The target is a DksA C4-type domain-containing protein from an unclassified Thalassotalea, possibly a single domain of it: MIDNKDLLEQFRRFIWQNKTANAIELSIETVDWNGSEPRLKYQVVKILPHDANEQQVEAAMQDLCANSNYFATCALCKKPELAGKMYDEYLCQRCAKSQ

The starting design is a 94-residue minibinder: MSEPQRLRALVGSVRALSPREKERMAKFAYVFPDDGEALWEAATRRLPGASPDMSAEEILRRVSSEEAARVLREEFEKAKAIASERILRRLLLQ

The two are predicted to dock like this:
């Protein structure tokens, strides 16, 4: 059984933290598939009070990493990936294309 | 604009498709351009007054969003099944 701390270790590099006077914003890269070409976007997915402590930020990041709307692991190559970049719920694009 | 790009443009403009449906079809055509081309051609042959050399904009002037969505769903499921079988066969042969 994979602990949320283990998930965070895999996916931490995909989460950007921005601390402002009013809030701590957690954002991820998403892919906008609208239109003729995909576009990369950074989306704020969680907002915490500006005075949230380190434990509260860590817990929020762990919860994000467990959310399959944002993150996935390729069933074949086992590499972590953003959900928006997966081919489907199981395979990354590279594994779906390869022979 | 290539046919897979035209398919993605059409899908994005069809209001009767849900955001999730639009994403699934767009990803499919991006990852598998040849299958996306086949999907575009199959769908445009079924849409009244449409042809594969039209733009998405031209097609939507002639076809309702509801009819476009229905045809795209049906043709997408066929195309997805073919691609899924190809992927499965490859994995079983490794």
């Amino acid at each position: 059984m994979i602990d949320n701390k283990d998930l965070l270790e895999q996916f931490r590099r995909f989460i950007w933290q921005n601390k402002t006077a009013n809030a701590i914003e957690l954002s991820i890269e998403t892919v906008d598939w609208n239109g003729s070409e995909p576009r990369l976007k950074y989306q704020v997915v969680k907002i915490l009070p500006h005075d949230a402590n380190e434990q509260q930020v860590e817990a929020a990041m762990q919860d994000l990493c467990a959310n399959s709307n944002y993150f996935a692991t390729c069933a074949l190559c086992k590499k972590p990936e953003l959900a928006g970049k997966m081919y489907d719920e199981y395979l990354c694009q590279r594994c779906a294309k390869s022979q | 604009m290539s046919e897979p790009q035209r398919l993605r443009a059409l899908v994005g403009s069809v209001r009767a498709l849900s955001p999730r449906e639009k994403e699934r079809m767009a990803k499919f055509a991006y990852v598998f351009p040849d299958d996306g081309e086949a999907l575009w051609e199959a769908a445009t042959r079924r849409l009244p007054g449409a042809s594969p050399d039209m733009s998405a904009e031209e097609i939507l002037r002639r076809v309702s969003s509801e009819e476009a969505a229905r045809v795209l769903r049906e043709e997408f499921e066929k195309a997805k099944a073919i691609a899924s079988e190809r992927i499965l066969r490859r994995l079983l042969l490794q």

The site on the target is mostly loops. One stretch runs from W33 to P38 and faces the binder's helices 1 and 2. Another region, including L76, A83 to Y87 and Q93 to Q99, meets helix 2, the loop after it and helix 5. All structures and outcomes here come from computational predictions scored at the interface, and none is measured. Each trial makes one change to the best design so far.

## Trial 1: R8Q

In the binder's helix 1, R8 forms a salt bridge with target E37, lies against S36 and hydrogen-bonds to its backbone. With glutamine in its place, the design ranks far lower, and no reliable binding pose emerges. Glutamine is shorter and uncharged, so it probably gives up the salt bridge while offering little in return.

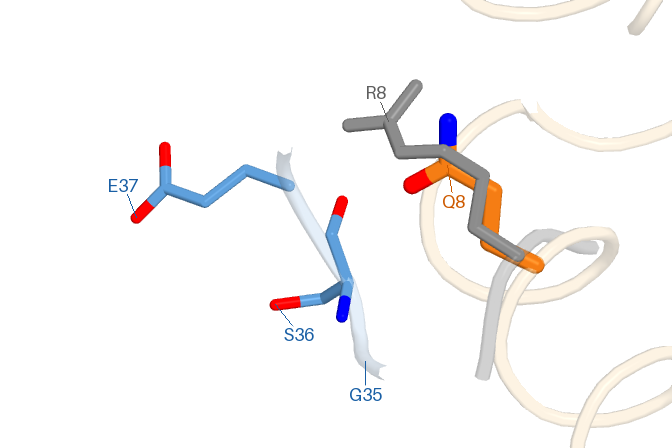
R8Q beside target G35, S36 and E37, with the old side chain in gray, the new one in orange and target residues in blue. In every panel, a dashed line is a polar contact in that particular model; the text counts only contacts that most of the models share.

## Trial 2: K27M

K27, in helix 2, rests against target W33 and G84 and hydrogen-bonds to the backbone of A83 and M86. Methionine here sends computed binding sharply down, leaving the binder's placement uncertain. It resembles lysine's nonpolar stem but lacks the amino group, which suggests that the bonds to the target's backbone matter.

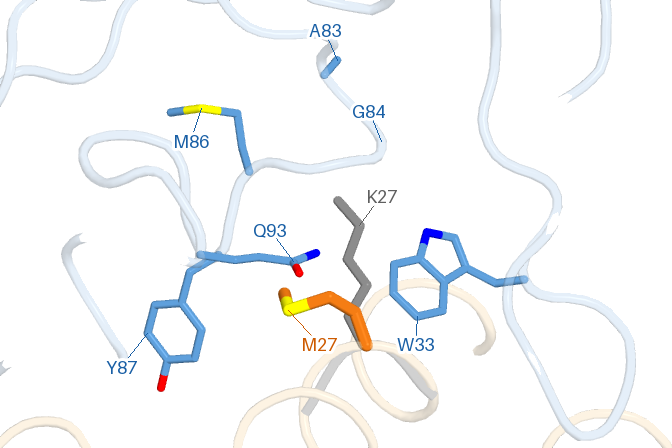
K27M with target W33, A83, G84, M86, Y87 and Q93.

## Trial 3: L91E

The binder's L91, in helix 5, packs against target L76. Changing it to glutamate is expected to hurt badly, and the complex can no longer be modelled with confidence. The likely cost is placing a charge, which prefers water, against a hydrophobic side chain.

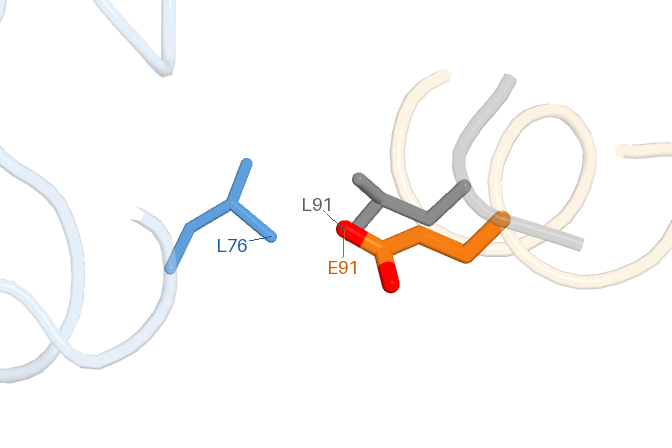
L91E next to target L76.

## Trial 4: R8S

Serine now replaces the arginine that engages target S36 and E37. The design ranks lower, though the drop is smaller than with glutamine. Again there is no dependable pose. Serine is presumably too short to stand in for arginine, but why it costs less than glutamine is unclear.

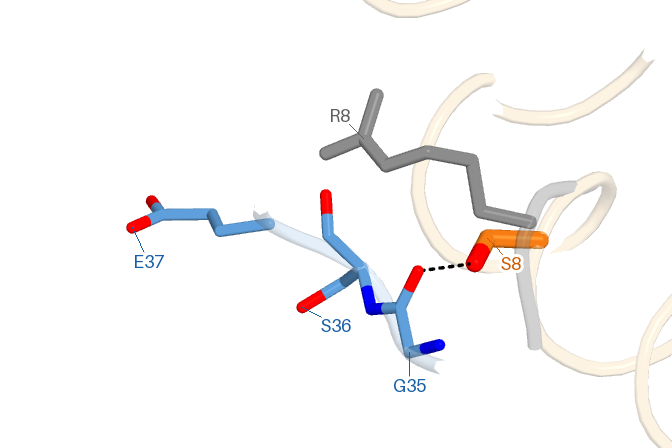
R8S with target G35, S36 and E37.

## Trial 5: K27R

This change puts arginine in place of the lysine that bonds to the backbone of target A83 and M86. The result ranks far lower, with no trustworthy arrangement of the two chains. Positive charge alone is apparently not enough: arginine's broad, flat tip may fit poorly where lysine's compact one sits.

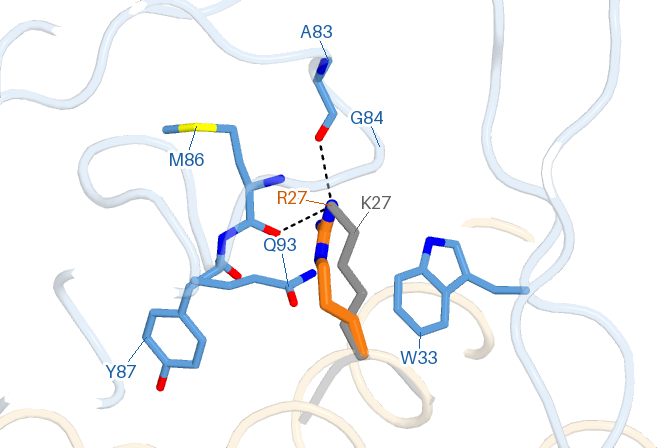
R at position 27 in place of K, with target W33, A83, G84, M86, Y87 and Q93.

## Trial 6: Q5Y

Near the start of helix 1, Q5 hydrogen-bonds to target E37. Computed binding goes down with tyrosine, and the prediction does not settle on a pose. A large, rigid ring may be unable to place a polar group where glutamine's flexible side chain does.

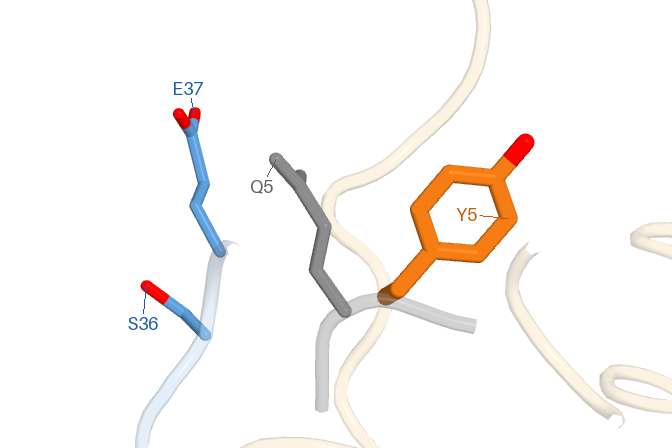
Q5Y near target S36 and E37.

## Trial 7: A9G

A9, also in helix 1, only grazes target G35 and S36. Trimming it to glycine is expected to hurt, and the binder's position becomes doubtful. Glycine removes what little side chain there is and tends to loosen helices, and either effect could contribute.

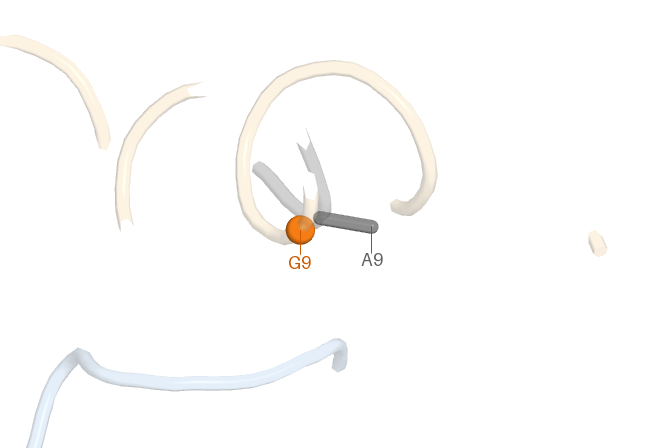
A9G, with no target residue close enough to be drawn.

## Trial 8: R8M

Methionine is next at position 8, where arginine supplies the salt bridge to target E37 and the backbone bond to S36. The design ranks higher and becomes the best so far.

M8 loses both polar interactions but packs against target W33, S36 and E37. Elsewhere, the binder's I87 gains contact with target Q99. A long nonpolar side chain that reaches the tryptophan seems to more than repay the lost salt bridge, something the shorter, polar glutamine and serine presumably cannot do. R8M is carried forward.

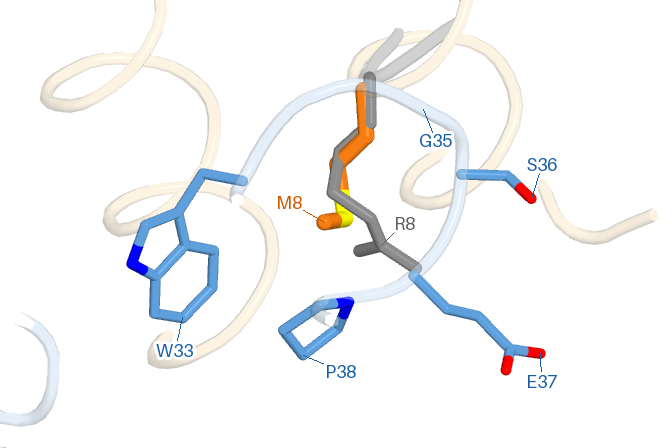
R8M with target W33, G35, S36, E37 and P38.

## Trial 9: K27R with M8 in place

In the updated design, K27 still lies on target W33 and bonds to the backbone of A83 and M86. Arginine ranks lower here too, if less severely than before. R27 makes the same contacts as lysine, so they do not explain the drop. A less favorable bonding geometry is one possibility.

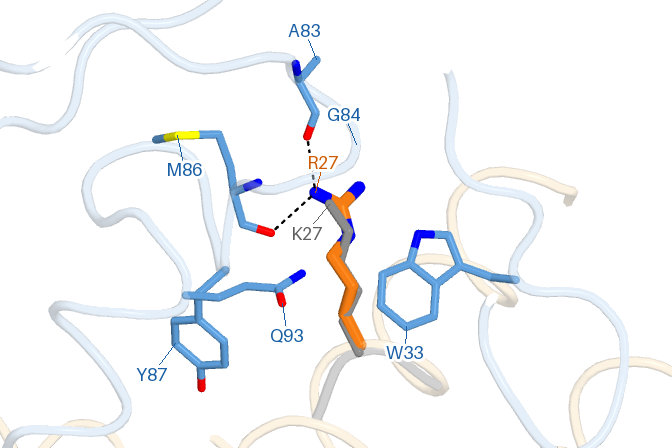
K27R in the M8 design, with target W33, A83, G84, M86, Y87 and Q93.

## Trial 10: A26I

A26, in helix 2, sits against target W33. Enlarging it to isoleucine brings computed binding down. I26 keeps W33 and adds target N34, but the binder's M8 loses its packing on W33 and E37, and K27 loses its bond to A83. The branched side chain appears to crowd the loop, gaining a local contact at the expense of more useful ones.

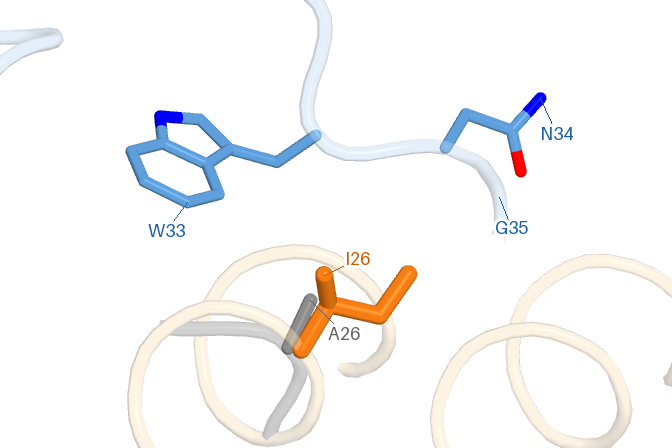
A26I with target W33, N34 and G35.

## Trial 11: Y30K

One helical turn further along, the binder's Y30 packs against target W33 and P38. A lysine here ranks far lower and yields no credible pose. Aromatic rings pair well with tryptophan and proline, and a thin, charged chain probably cannot supply the same broad surface.

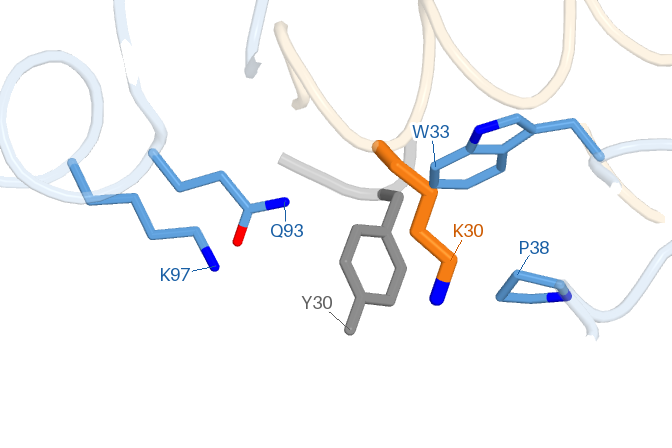
Y30K with target W33, P38, Q93 and K97.

## Trial 12: K27M with M8 in place

Methionine again replaces the lysine that touches target W33 and bonds to the backbone of A83 and M86. The change is expected to hurt greatly, and the docking is once more uncertain. Across both backgrounds, the results suggest that this position needs a hydrogen-bond donor, preferably one with lysine's shape.

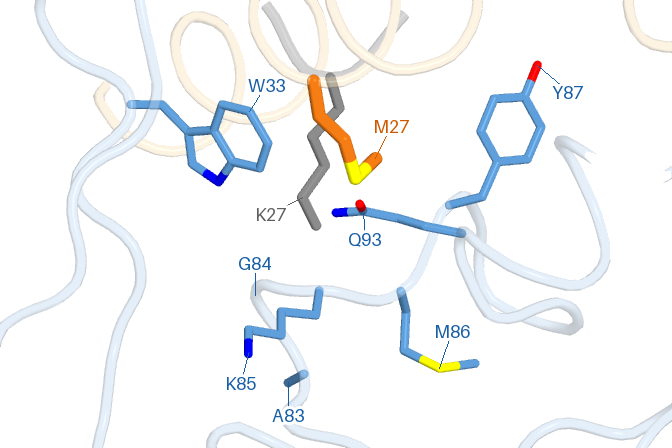
K27M in the M8 design, with target W33, A83, G84, K85, M86, Y87 and Q93.

## Trial 13: A26L

This time leucine takes the place of the alanine against target W33. Computed binding falls steeply, further than with isoleucine, and no convincing pose remains. Both side chains are hydrophobic, so the likeliest problem is size: there seems to be little spare room beside the tryptophan.

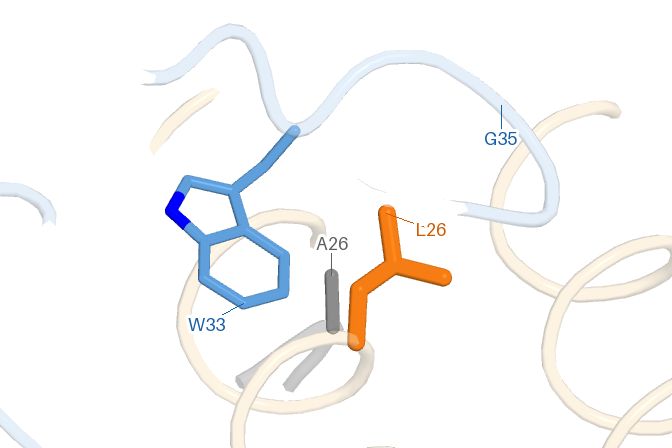
A26L beside target W33 and G35.

## Trial 14: Q5L

Leucine replaces Q5, the binder's hydrogen-bond partner for target E37. The design ranks lower. L5 cannot make that bond and only brushes target S36. Together with the tyrosine result, this suggests that a flexible polar side chain suits the spot better than a bulky, more hydrophobic one.

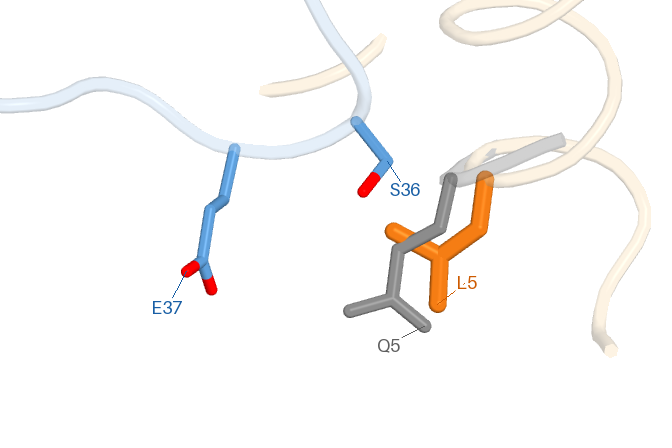
Q5L near target S36 and E37.

## Trial 15: A9I

The binder's A9, in marginal contact with target G35 and S36, becomes isoleucine. Computed binding goes up, making this the best design so far.

I9 packs properly against both residues. The binder's Q5 also gains contact with target S36, and its F28 with target Y87. Isoleucine probably fills a gap that alanine leaves open, which fits the loss seen with the even smaller glycine. The same substitution is unfavorable at position 26, where alanine already packs on the target. A9I is kept alongside R8M.

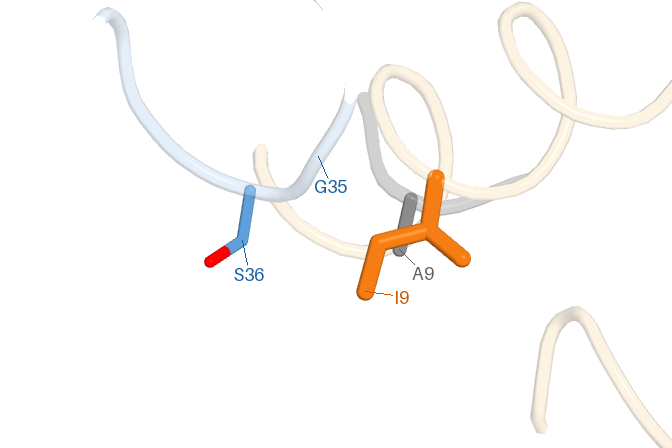
A9I with target G35 and S36.

## Trial 16: K80Y

K80, in helix 5, lies at the fringe of target Y87 and hardly contacts it. Tyrosine at this position is expected to help, and the change joins R8M and A9I in the best design so far.

Y80 packs against Y87, while the binder's F28 loses its contact with that residue. The exchange seems worthwhile, probably because a ring offers the target's tyrosine a broader surface than lysine does.

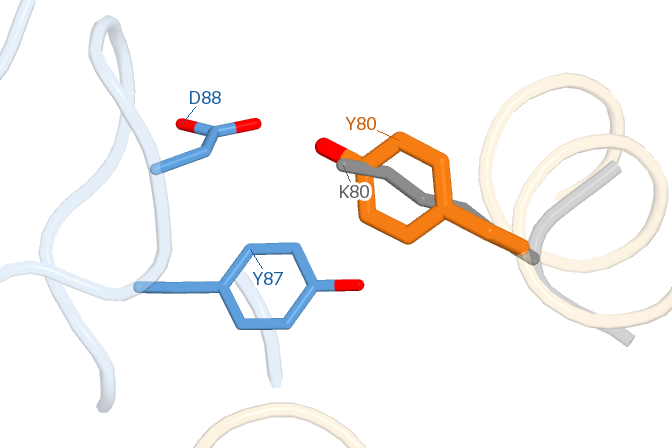
K80Y with target Y87 and D88.

## Trial 17: F32W

In the loop after helix 2, the binder's F32 packs against target Y87 and A96. With tryptophan, the design ranks far lower. W32 keeps both contacts and adds target K97, so the contacts alone do not account for the result. The larger ring system may fit awkwardly in a space suited to phenylalanine.

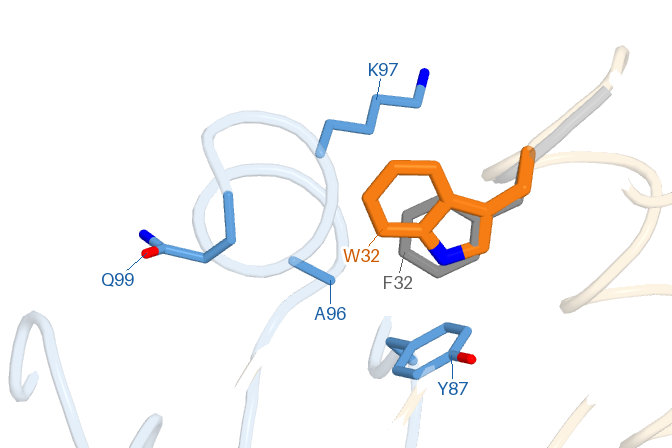
F32W with target Y87, A96, K97 and Q99.

## Trial 18: F32D

Aspartate replaces the same phenylalanine against target Y87 and A96. Computed binding drops heavily.

D32 makes no lasting contact with the target, and the binder shifts. Its K27 loses the bond to target A83, its I87 comes off target Q99, and its R90 loses a bond to the Q99 backbone. A small, charged side chain is a poor substitute for a hydrophobic ring, and the wider losses suggest that F32 helps hold the whole pose.

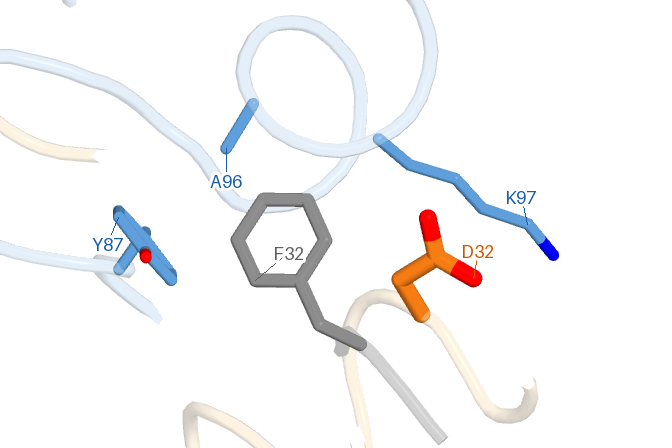
F32D with target Y87, A96 and K97.

## The best design and what the target wants

The best design overall is R8M/A9I/K80Y. It ranks far higher than the start, and its interface is predicted with confidence.

Its sequence is: MSEPQRLMILVGSVRALSPREKERMAKFAYVFPDDGEALWEAATRRLPGASPDMSAEEILRRVSSEEAARVLREEFEKAYAIASERILRRLLLQ

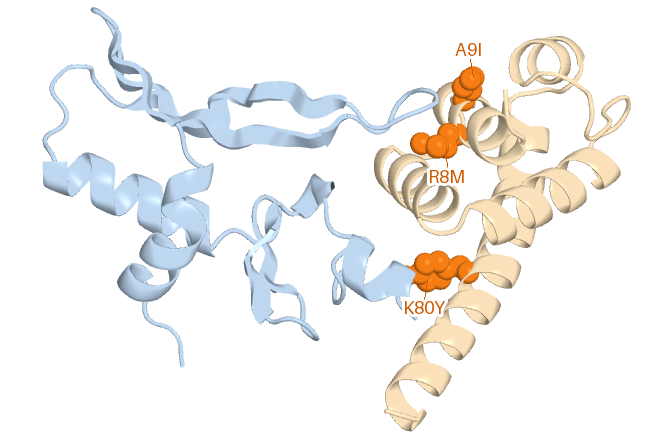
The whole final complex, with the target in pale blue, the binder in pale orange and the side chains that differ from the start as orange spheres.

Around the target's W33 loop, the predictions favor close, mostly nonpolar packing. That means a long hydrophobic side chain at binder position 8, isoleucine at 9 to cover target G35 and S36, a small alanine at 26, and an aromatic ring at 30 against target W33 and P38. Glutamine is preferred at binder position 5, although in the final model it packs on target S36 and no longer bonds to E37.

At the target backbone of A83 and M86, they favor lysine at binder position 27, over both methionine and arginine. Around target Y87, they favor phenylalanine at 32 and tyrosine at 80, and against target L76, a hydrophobic residue at 91. The binder's R20, E23, V31, I87, R90 and Q94 also contact the target in the final model, but no trial tests them.

The changes to avoid, by these predictions, are charges at binder positions 30, 32 and 91, extra bulk at 26 and 32, shorter polar residues at 8, glycine at 9, and leucine or tyrosine at 5. Added size is favored where a side chain only just reaches the target, as at 9 and 80, and disfavored where the fit already seems snug.